The starting design is an 89-residue helical minibinder, and its target is a DUF7079 domain-containing protein from Alphaproteobacteria. How does it sit on that target? The modelling cannot place it with any certainty. Every structure and binding effect described here is computed, and none has been measured.

The target sequence: MDAAEIARQMPVWLAMGELFLDTELDAADHGRIRRVLAESGYDEAVLHEILRREVTPGFGPNLFAVAGAWGCRNEEDARRLLRPVIAGTGFGWMGWLVWRLLRREVEADWRRINPFGVAAS

The starting binder sequence: SEKEELVSIANAFGFLVLQWVRQRIKKVVSSPKLINEGYEKLAKILQPYLEEIASTKLEKVYKIIEEAVEEFMEELEKVKKELAKKENN

The two are predicted to dock like this:
Amino acid sequence: MDAAEIARQMPVWLAMGELFLDTELDAADHGRIRRVLAESGYDEAVLHEILRREVTPGFGPNLFAVAGAWGCRNEEDARRLLRPVIAGTGFGWMGWLVWRLLRREVEADWRRINPFGVAAS
Amino acid sequence: SEKEELVSIANAFGFLVLQWVRQRIKKVVSSPKLINEGYEKLAKILQPYLEEIASTKLEKVYKIIEEAVEEFMEELEKVKKELAKKENN
């Protein structure tokens, strides 16, 4: 990925990354995330793929940490956690496993933040 | 080697799943006794899968993991409901 692509995706990565913090999000949080996604310029399919294939395997391992795991708090964290996306190497079988374990929760969150969904109110 | 890779996969799978279990049970019950009971039940379900992963072939390992995850997700939901019920009684 070049610098322009990273800059374009960064707001999406940070907004979606909030789903993987050790805090519960309320409807206002989901609404704020939804608005960021609506303003991103990406279509529904691309946003869904960013969540499933990039954000989940990169940020998802934070939810498995036992003691004081850190989520994505800033752009530096996002670059570190999503280095396999930026470098084009992918996450391998560990990313696949993280997705399989988190799939139900992530798809539920997607329905809450999807700016193109029926329940956008 | 293939054997070393399979053992590494089994260890990583076991670690991730069991860490996730503990966090998910803690969301529905607060009793340390009930948390440990749920953890022990789910660890018993995983054990045969971990042994199978470590003793299989790389071309088969993903199917074994997929079967384990499917069964495990079902059992995790049952255990969470059972423990929540016990704590409220």

The first trial is I65F, on the binder's third helix, where the isoleucine has no partners we can reliably name. Is predicted binding to the target diminished? No, it is enhanced, and this becomes the running best. The binder now takes a definite position, with F65 against the target's W93 and W96. The broad ring probably gives those tryptophans a surface to settle on.

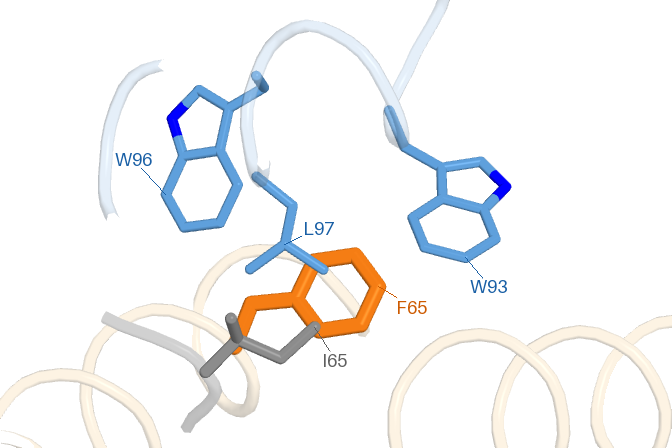
I65F beside target W93, W96 and L97, with the old side chain gray, the new one orange and target residues blue. In every panel, a dashed line is a polar contact in that particular model; only those that persist from model to model count as bonds in the text.

Next is Q19V+E66D. Binder Q19, on the first helix, grazes target F64, while binder E66 lies against target W96 and forms a salt bridge with R100. Could you say whether the pair is favourable? It is predicted to be very unfavourable, and we drop it. No reliable placement remains. Shortening the acid may strain the salt bridge, but either swap could be responsible.

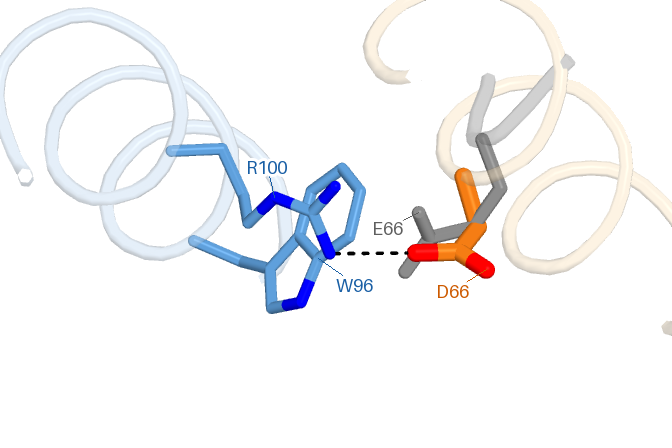
E66D with target W96 and R100.

Q19K puts a positive charge where the glutamine brushes target F64. Does it weaken or strengthen the association? It greatly weakens it in the prediction, so Q19 stays. The binder again has no settled position. So light a contact does not explain so large a loss, though a charge may be unwelcome beside that ring.

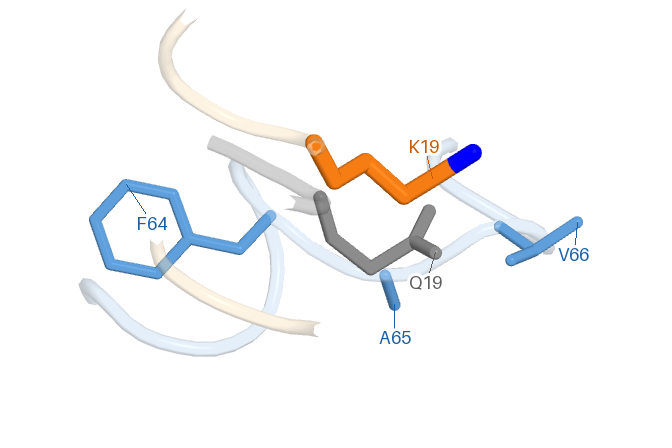
Q19K with target F64, A65 and V66.

Binder W20, on the first helix, rests on target F64 and L101. Does W20E make the binder stickier? No, it is modelled as far less sticky, and we keep the tryptophan. The variant cannot be placed with confidence. Glutamate likely leaves a greasy patch uncovered, and burying its charge there would mean stripping away water.

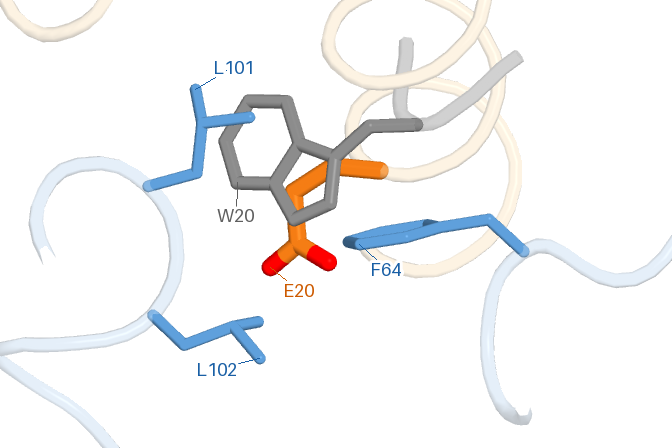
W20E with target F64, L101 and L102.

Earlier on that helix, binder A12 sits against target W93. Is binding diminished in the A12L variant? Yes, predicted binding falls sharply, and alanine remains. No dependable arrangement emerges. Both side chains are nonpolar, so size is the likely trouble: a lone methyl group lets a helix approach more closely than leucine does.

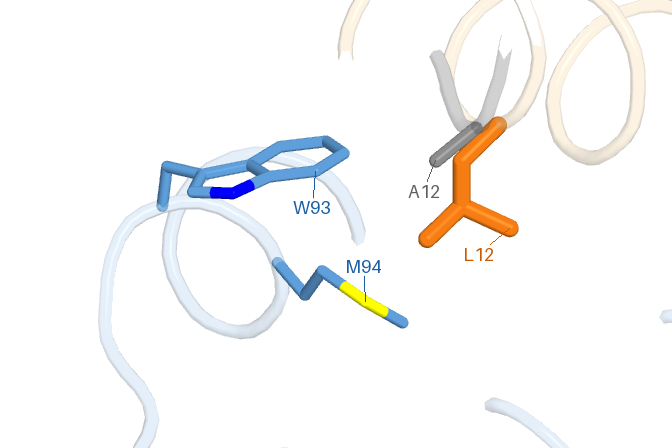
A12L with target W93 and M94.

On the third helix, binder V69 only just reaches target L97 and R100. Would you call V69W a favourable swap? The prediction is strongly unfavourable, and we set it aside. The binder loses its defined placement, perhaps because the bulky indole wedges the surfaces apart. A light contact need not mean there is room to fill.

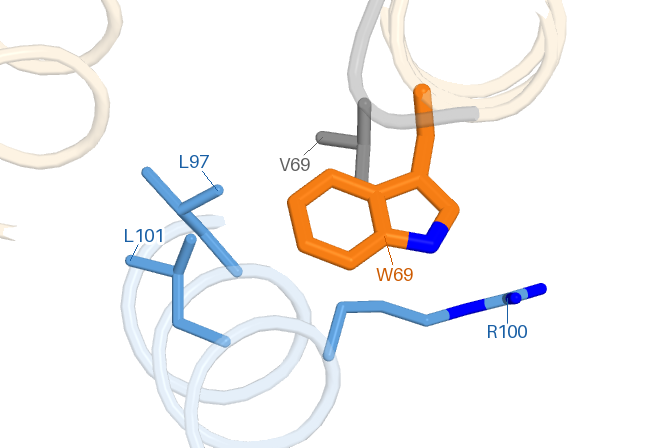
V69W with target L97, R100 and L101.

One turn along, binder M73 skims target L101. Does M73E weaken or strengthen the association? It strengthens the computed association and joins the running best. E73 forms salt bridges with target R100 and R104, plausibly a better use of a position near two arginines.

The surroundings shift too. Binder W20 gains a hydrogen bond to the backbone of target L101, binder V69 packs against that same leucine, and binder E66 moves its packing from target W96 to R100. Binder F13 and V17 let go of target W93 and L97, respectively.

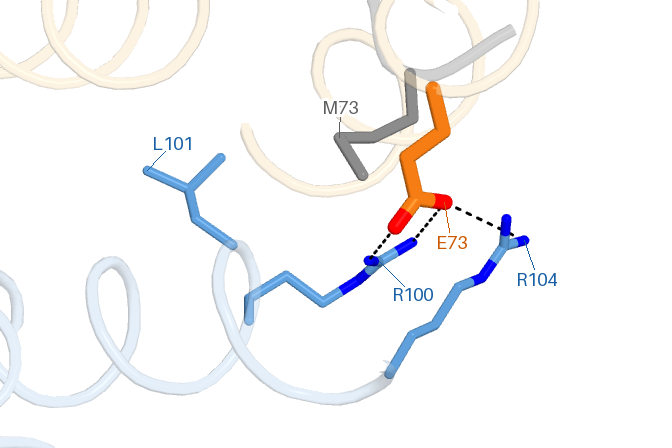
M73E with target R100, L101 and R104.

Binder L16, on the first helix, nestles among target F64, M94 and L97. Does L16I make the binder stickier? No, it is predicted to be about equally sticky, so the running best is unchanged. Isoleucine meets the same partners, suggesting that this patch accepts either branching pattern in the present setting.

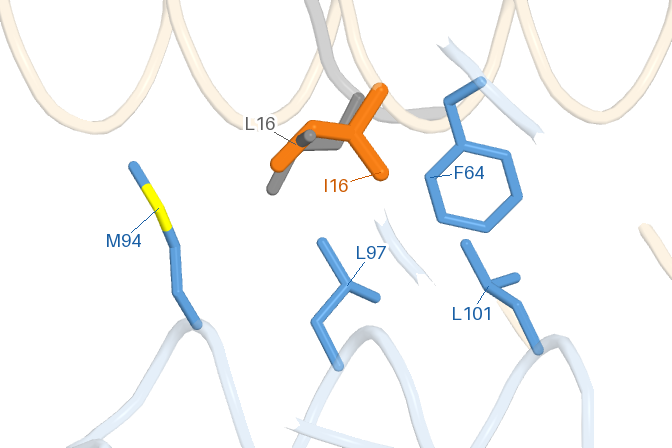
L16I with target F64, M94, L97 and L101.

Binder E70, on the third helix, makes glancing contact with target R100. Is binding diminished by E70D? No, predicted binding is essentially unchanged, and E70 stays. The aspartate forms a salt bridge with that arginine, while binder Q19 replaces binder Q23 against target F64. The bridge may add little because the arginine already has acidic partners.

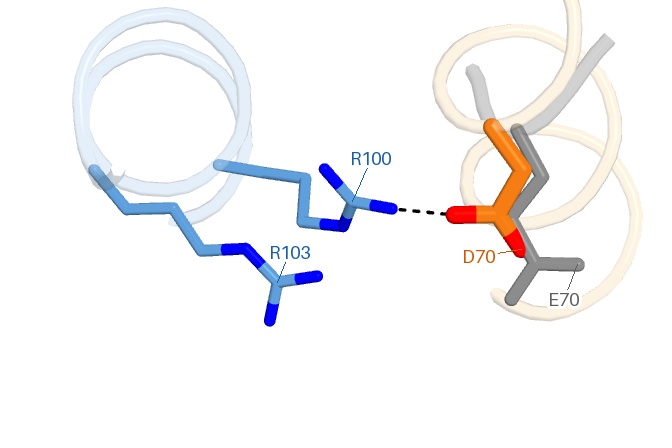
E70D with target R100 and R103.

Return to binder F65, lying on target W93 and W96. Can you say whether F65V is favourable? It is computed to be neutral and is not carried forward. Valine retains only target W96, and binder Q19 settles onto target F64. With binder E73 present, a ring at position 65 seems dispensable.

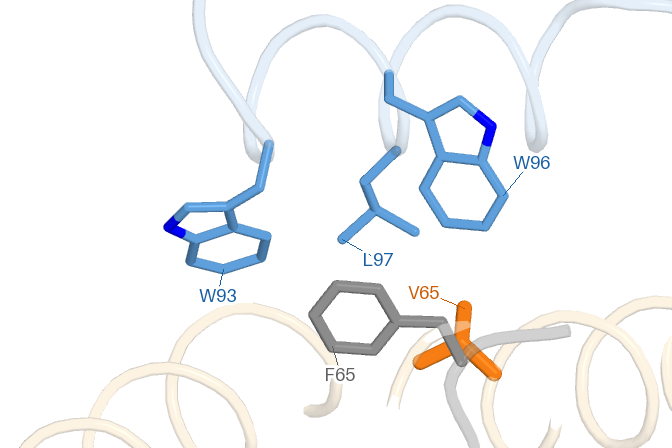
F65V with target W93, W96 and L97.

Binder E66 now lies along target R100 and pairs with its charge. Does E66T weaken or strengthen the association? It weakens it in the model, so glutamate stays. Threonine merely brushes target W96, and binder Q19 takes over from Q23 on target F64. The likely cost is that a short, neutral side chain cannot hold the arginine.

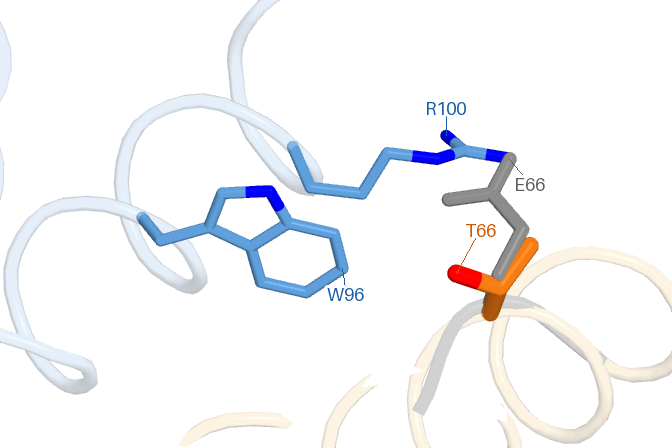
E66T with target W96 and R100.

Binder Y62, also on the third helix, leans on target W93 and W96. Does Y62Q make the binder stickier? No, it is expected to be less sticky, and we leave it behind. Glutamine keeps only target W96, and binder E66 stops packing against target R100. A polar amide is probably a poorer companion for tryptophan than a more hydrophobic group.

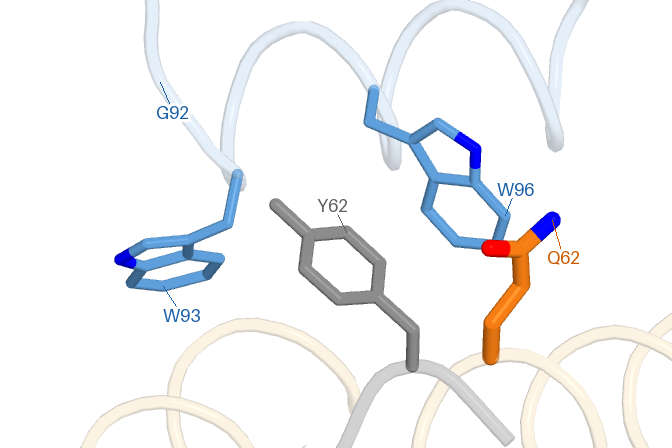
Y62Q with target G92, W93 and W96.

F65N puts an amide where the binder's phenyl ring meets target W93 and W96. Is binding diminished? Yes, in the prediction it is, and F65 remains. Asparagine still touches both tryptophans, and binder F13 and E66 gain contact with target W93 and W96, respectively, while binder Q23 leaves target F64. Since valine is tolerated here, polarity looks more costly than small size.

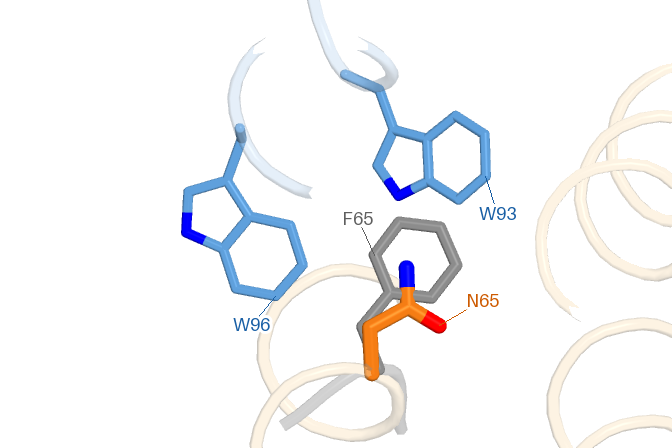
F65N with target W93 and W96.

Now take W20Y+Q23Y, both on the first helix. Binder W20 covers target F64 and L101 and hydrogen-bonds to the L101 backbone; binder Q23 also touches target F64. Is this a favourable change? Yes, it is predicted to be favourable, and both swaps enter the running best.

Y20 preserves those tryptophan contacts, while Y23 lies on target L63 and F64 and hydrogen-bonds to E105. Binder F13 regains target W93, though binder L16 loses target M94, and the salt bridges from binder R24 to target E105 and binder E73 to target R104 disappear. Tyrosine's ring and hydroxyl seem suited to this mixed surface, but neither swap can be credited alone.

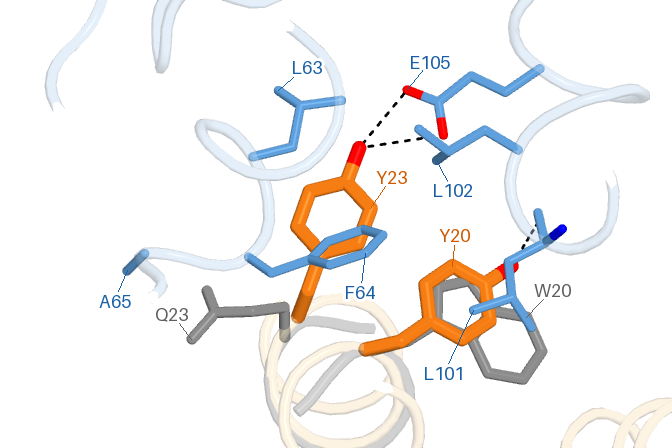
W20Y+Q23Y with target L63, F64, A65, L101, L102 and E105.

In this setting, binder L16 touches target F64 and L97. Does L16I weaken or strengthen the association here? It strengthens the predicted association, and we carry it forward. Isoleucine keeps target L97, gives up F64 and recovers M94. With the tyrosines covering target F64, that trade may now pay, which shows how a swap's value can depend on its neighbours.

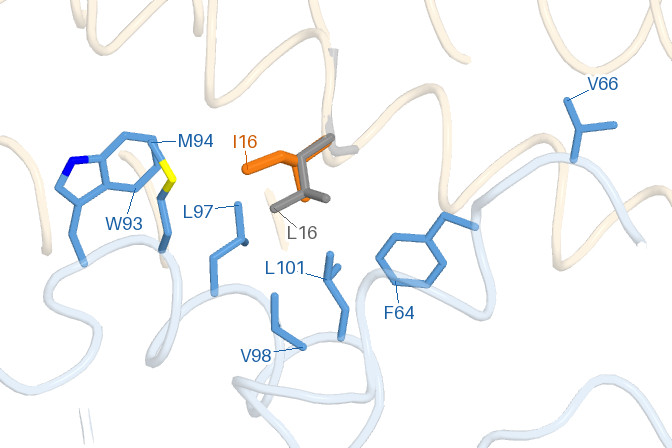
L16I with target residues including F64, M94 and L97.

Binder E70 still only grazes target R100. Does E70D make the current binder stickier? No, it is modelled as about equally sticky, and we retain glutamate. Aspartate again makes the salt bridge to that arginine. Its attraction may only just repay the cost of drawing both charges away from water.

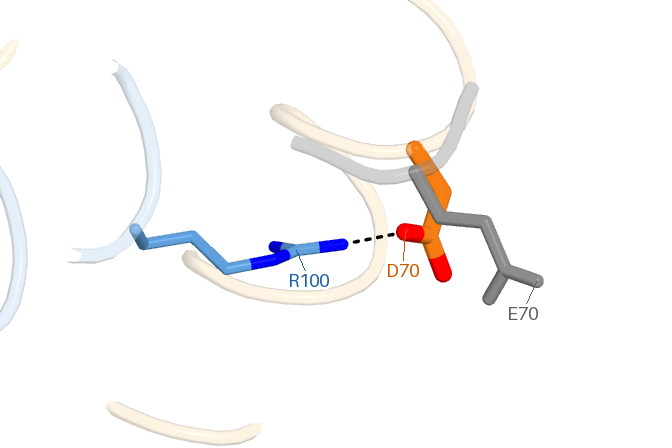
E70D with target R100.

Binder F65 continues to rest on target W93 and W96. Is binding diminished in the F65L variant? No, computed binding is about level, and the running best stands. Leucine reaches both tryptophans, although binder E66 loses its salt bridge to target R100, and binder V69 and F72 slip off target L101. Nonpolar surface at position 65 appears to suffice.

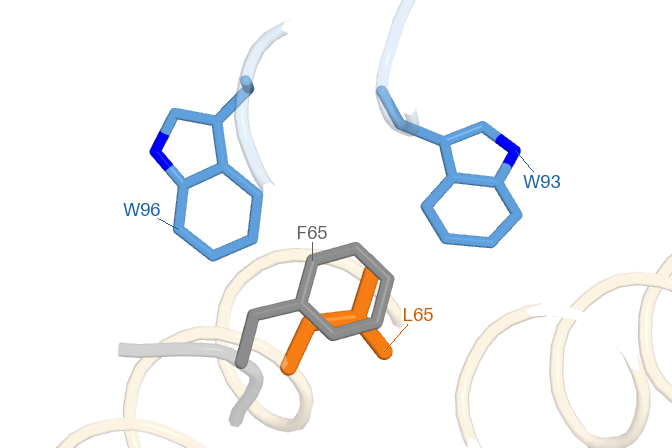
F65L with target W93 and W96.

Consider A12L+Y20N. Binder A12 meets target W93, while binder Y20 covers target F64, L101 and L102 and hydrogen-bonds to the L101 backbone. Would you judge the pair favourable? It is predicted to be very unfavourable, and neither swap is kept.

L12 touches target W93 and M94. N20 keeps target F64 and L101 but loses L102 and the hydrogen bond, and binder R24 now bonds to that backbone. Crowding at 12 and a missing ring at 20 could both contribute.

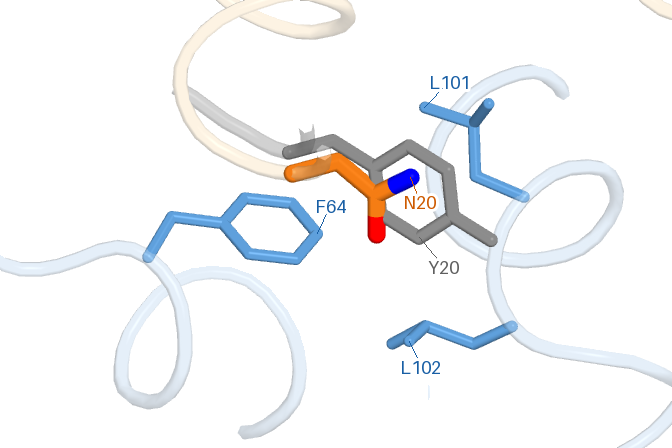
Y20N with target F64, L101 and L102.

On the third helix, binder Y62 lies against target W93 and W96, and binder F72 against target L101. Does Y62M+F72I weaken or strengthen the association? It strengthens it in the prediction, and both swaps are kept.

M62 touches only target W96, I72 has no lasting partner on the target, and binder E66 loses its salt bridge to target R100. These contacts do not explain the gain, and the two swaps cannot be separated. Methionine may suit the tryptophan better than glutamine does because it is nonpolar.

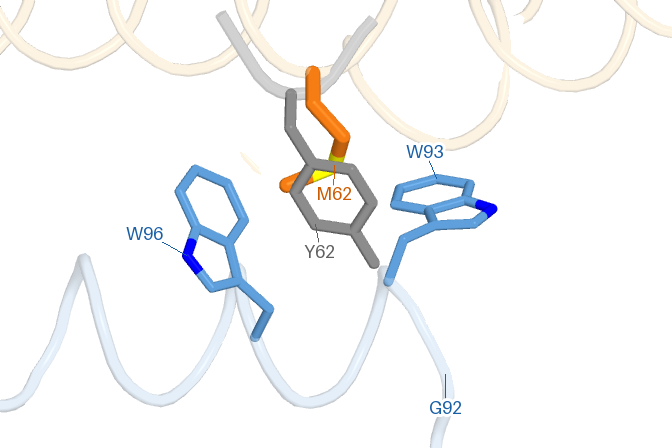
Y62M with target G92, W93 and W96.

The best design overall therefore carries L16I+W20Y+Q23Y+Y62M+I65F+F72I+M73E. It is predicted to bind far better than the start, with a confidently modelled interface.

Its sequence: SEKEELVSIANAFGFIVLQYVRYRIKKVVSSPKLINEGYEKLAKILQPYLEEIASTKLEKVMKIFEEAVEEIEEELEKVKKELAKKENN

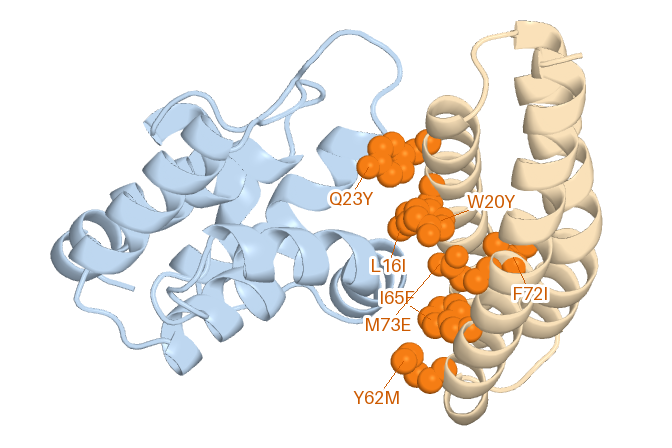
The whole final complex, with the target pale blue, the binder pale orange and side chains that differ from the start as orange spheres.

So what does this target want from a binder? The predictions favour two helices covering a largely hydrophobic surface. On the binder's first helix, I9, a small A12 and F13 meet target W93, while F13, I16 and V17 gather around target L97, with I16 also reaching target M94. Further along, they favour glutamine at 19 and aromatic rings at 20 and 23, which together cover target L63, F64 and L101. Polar contacts finish this end: binder Y20 bonds to the backbone of target L101, and binder Y23 and K27 engage target E105.

On the third helix, the predictions favour hydrophobic side chains at 62 and 65 for the target's tryptophans, and a compact valine at 69 against target R100 and L101. Glutamate fares best of the residues tried at 66 and 73, although their salt bridges do not persist in the final model, where binder E66 rests on target W96. What the predictions discourage is extra bulk at binder positions 12 and 69, lysine at 19, an acid at 20, threonine at 66, and polar amides at 62 or 65.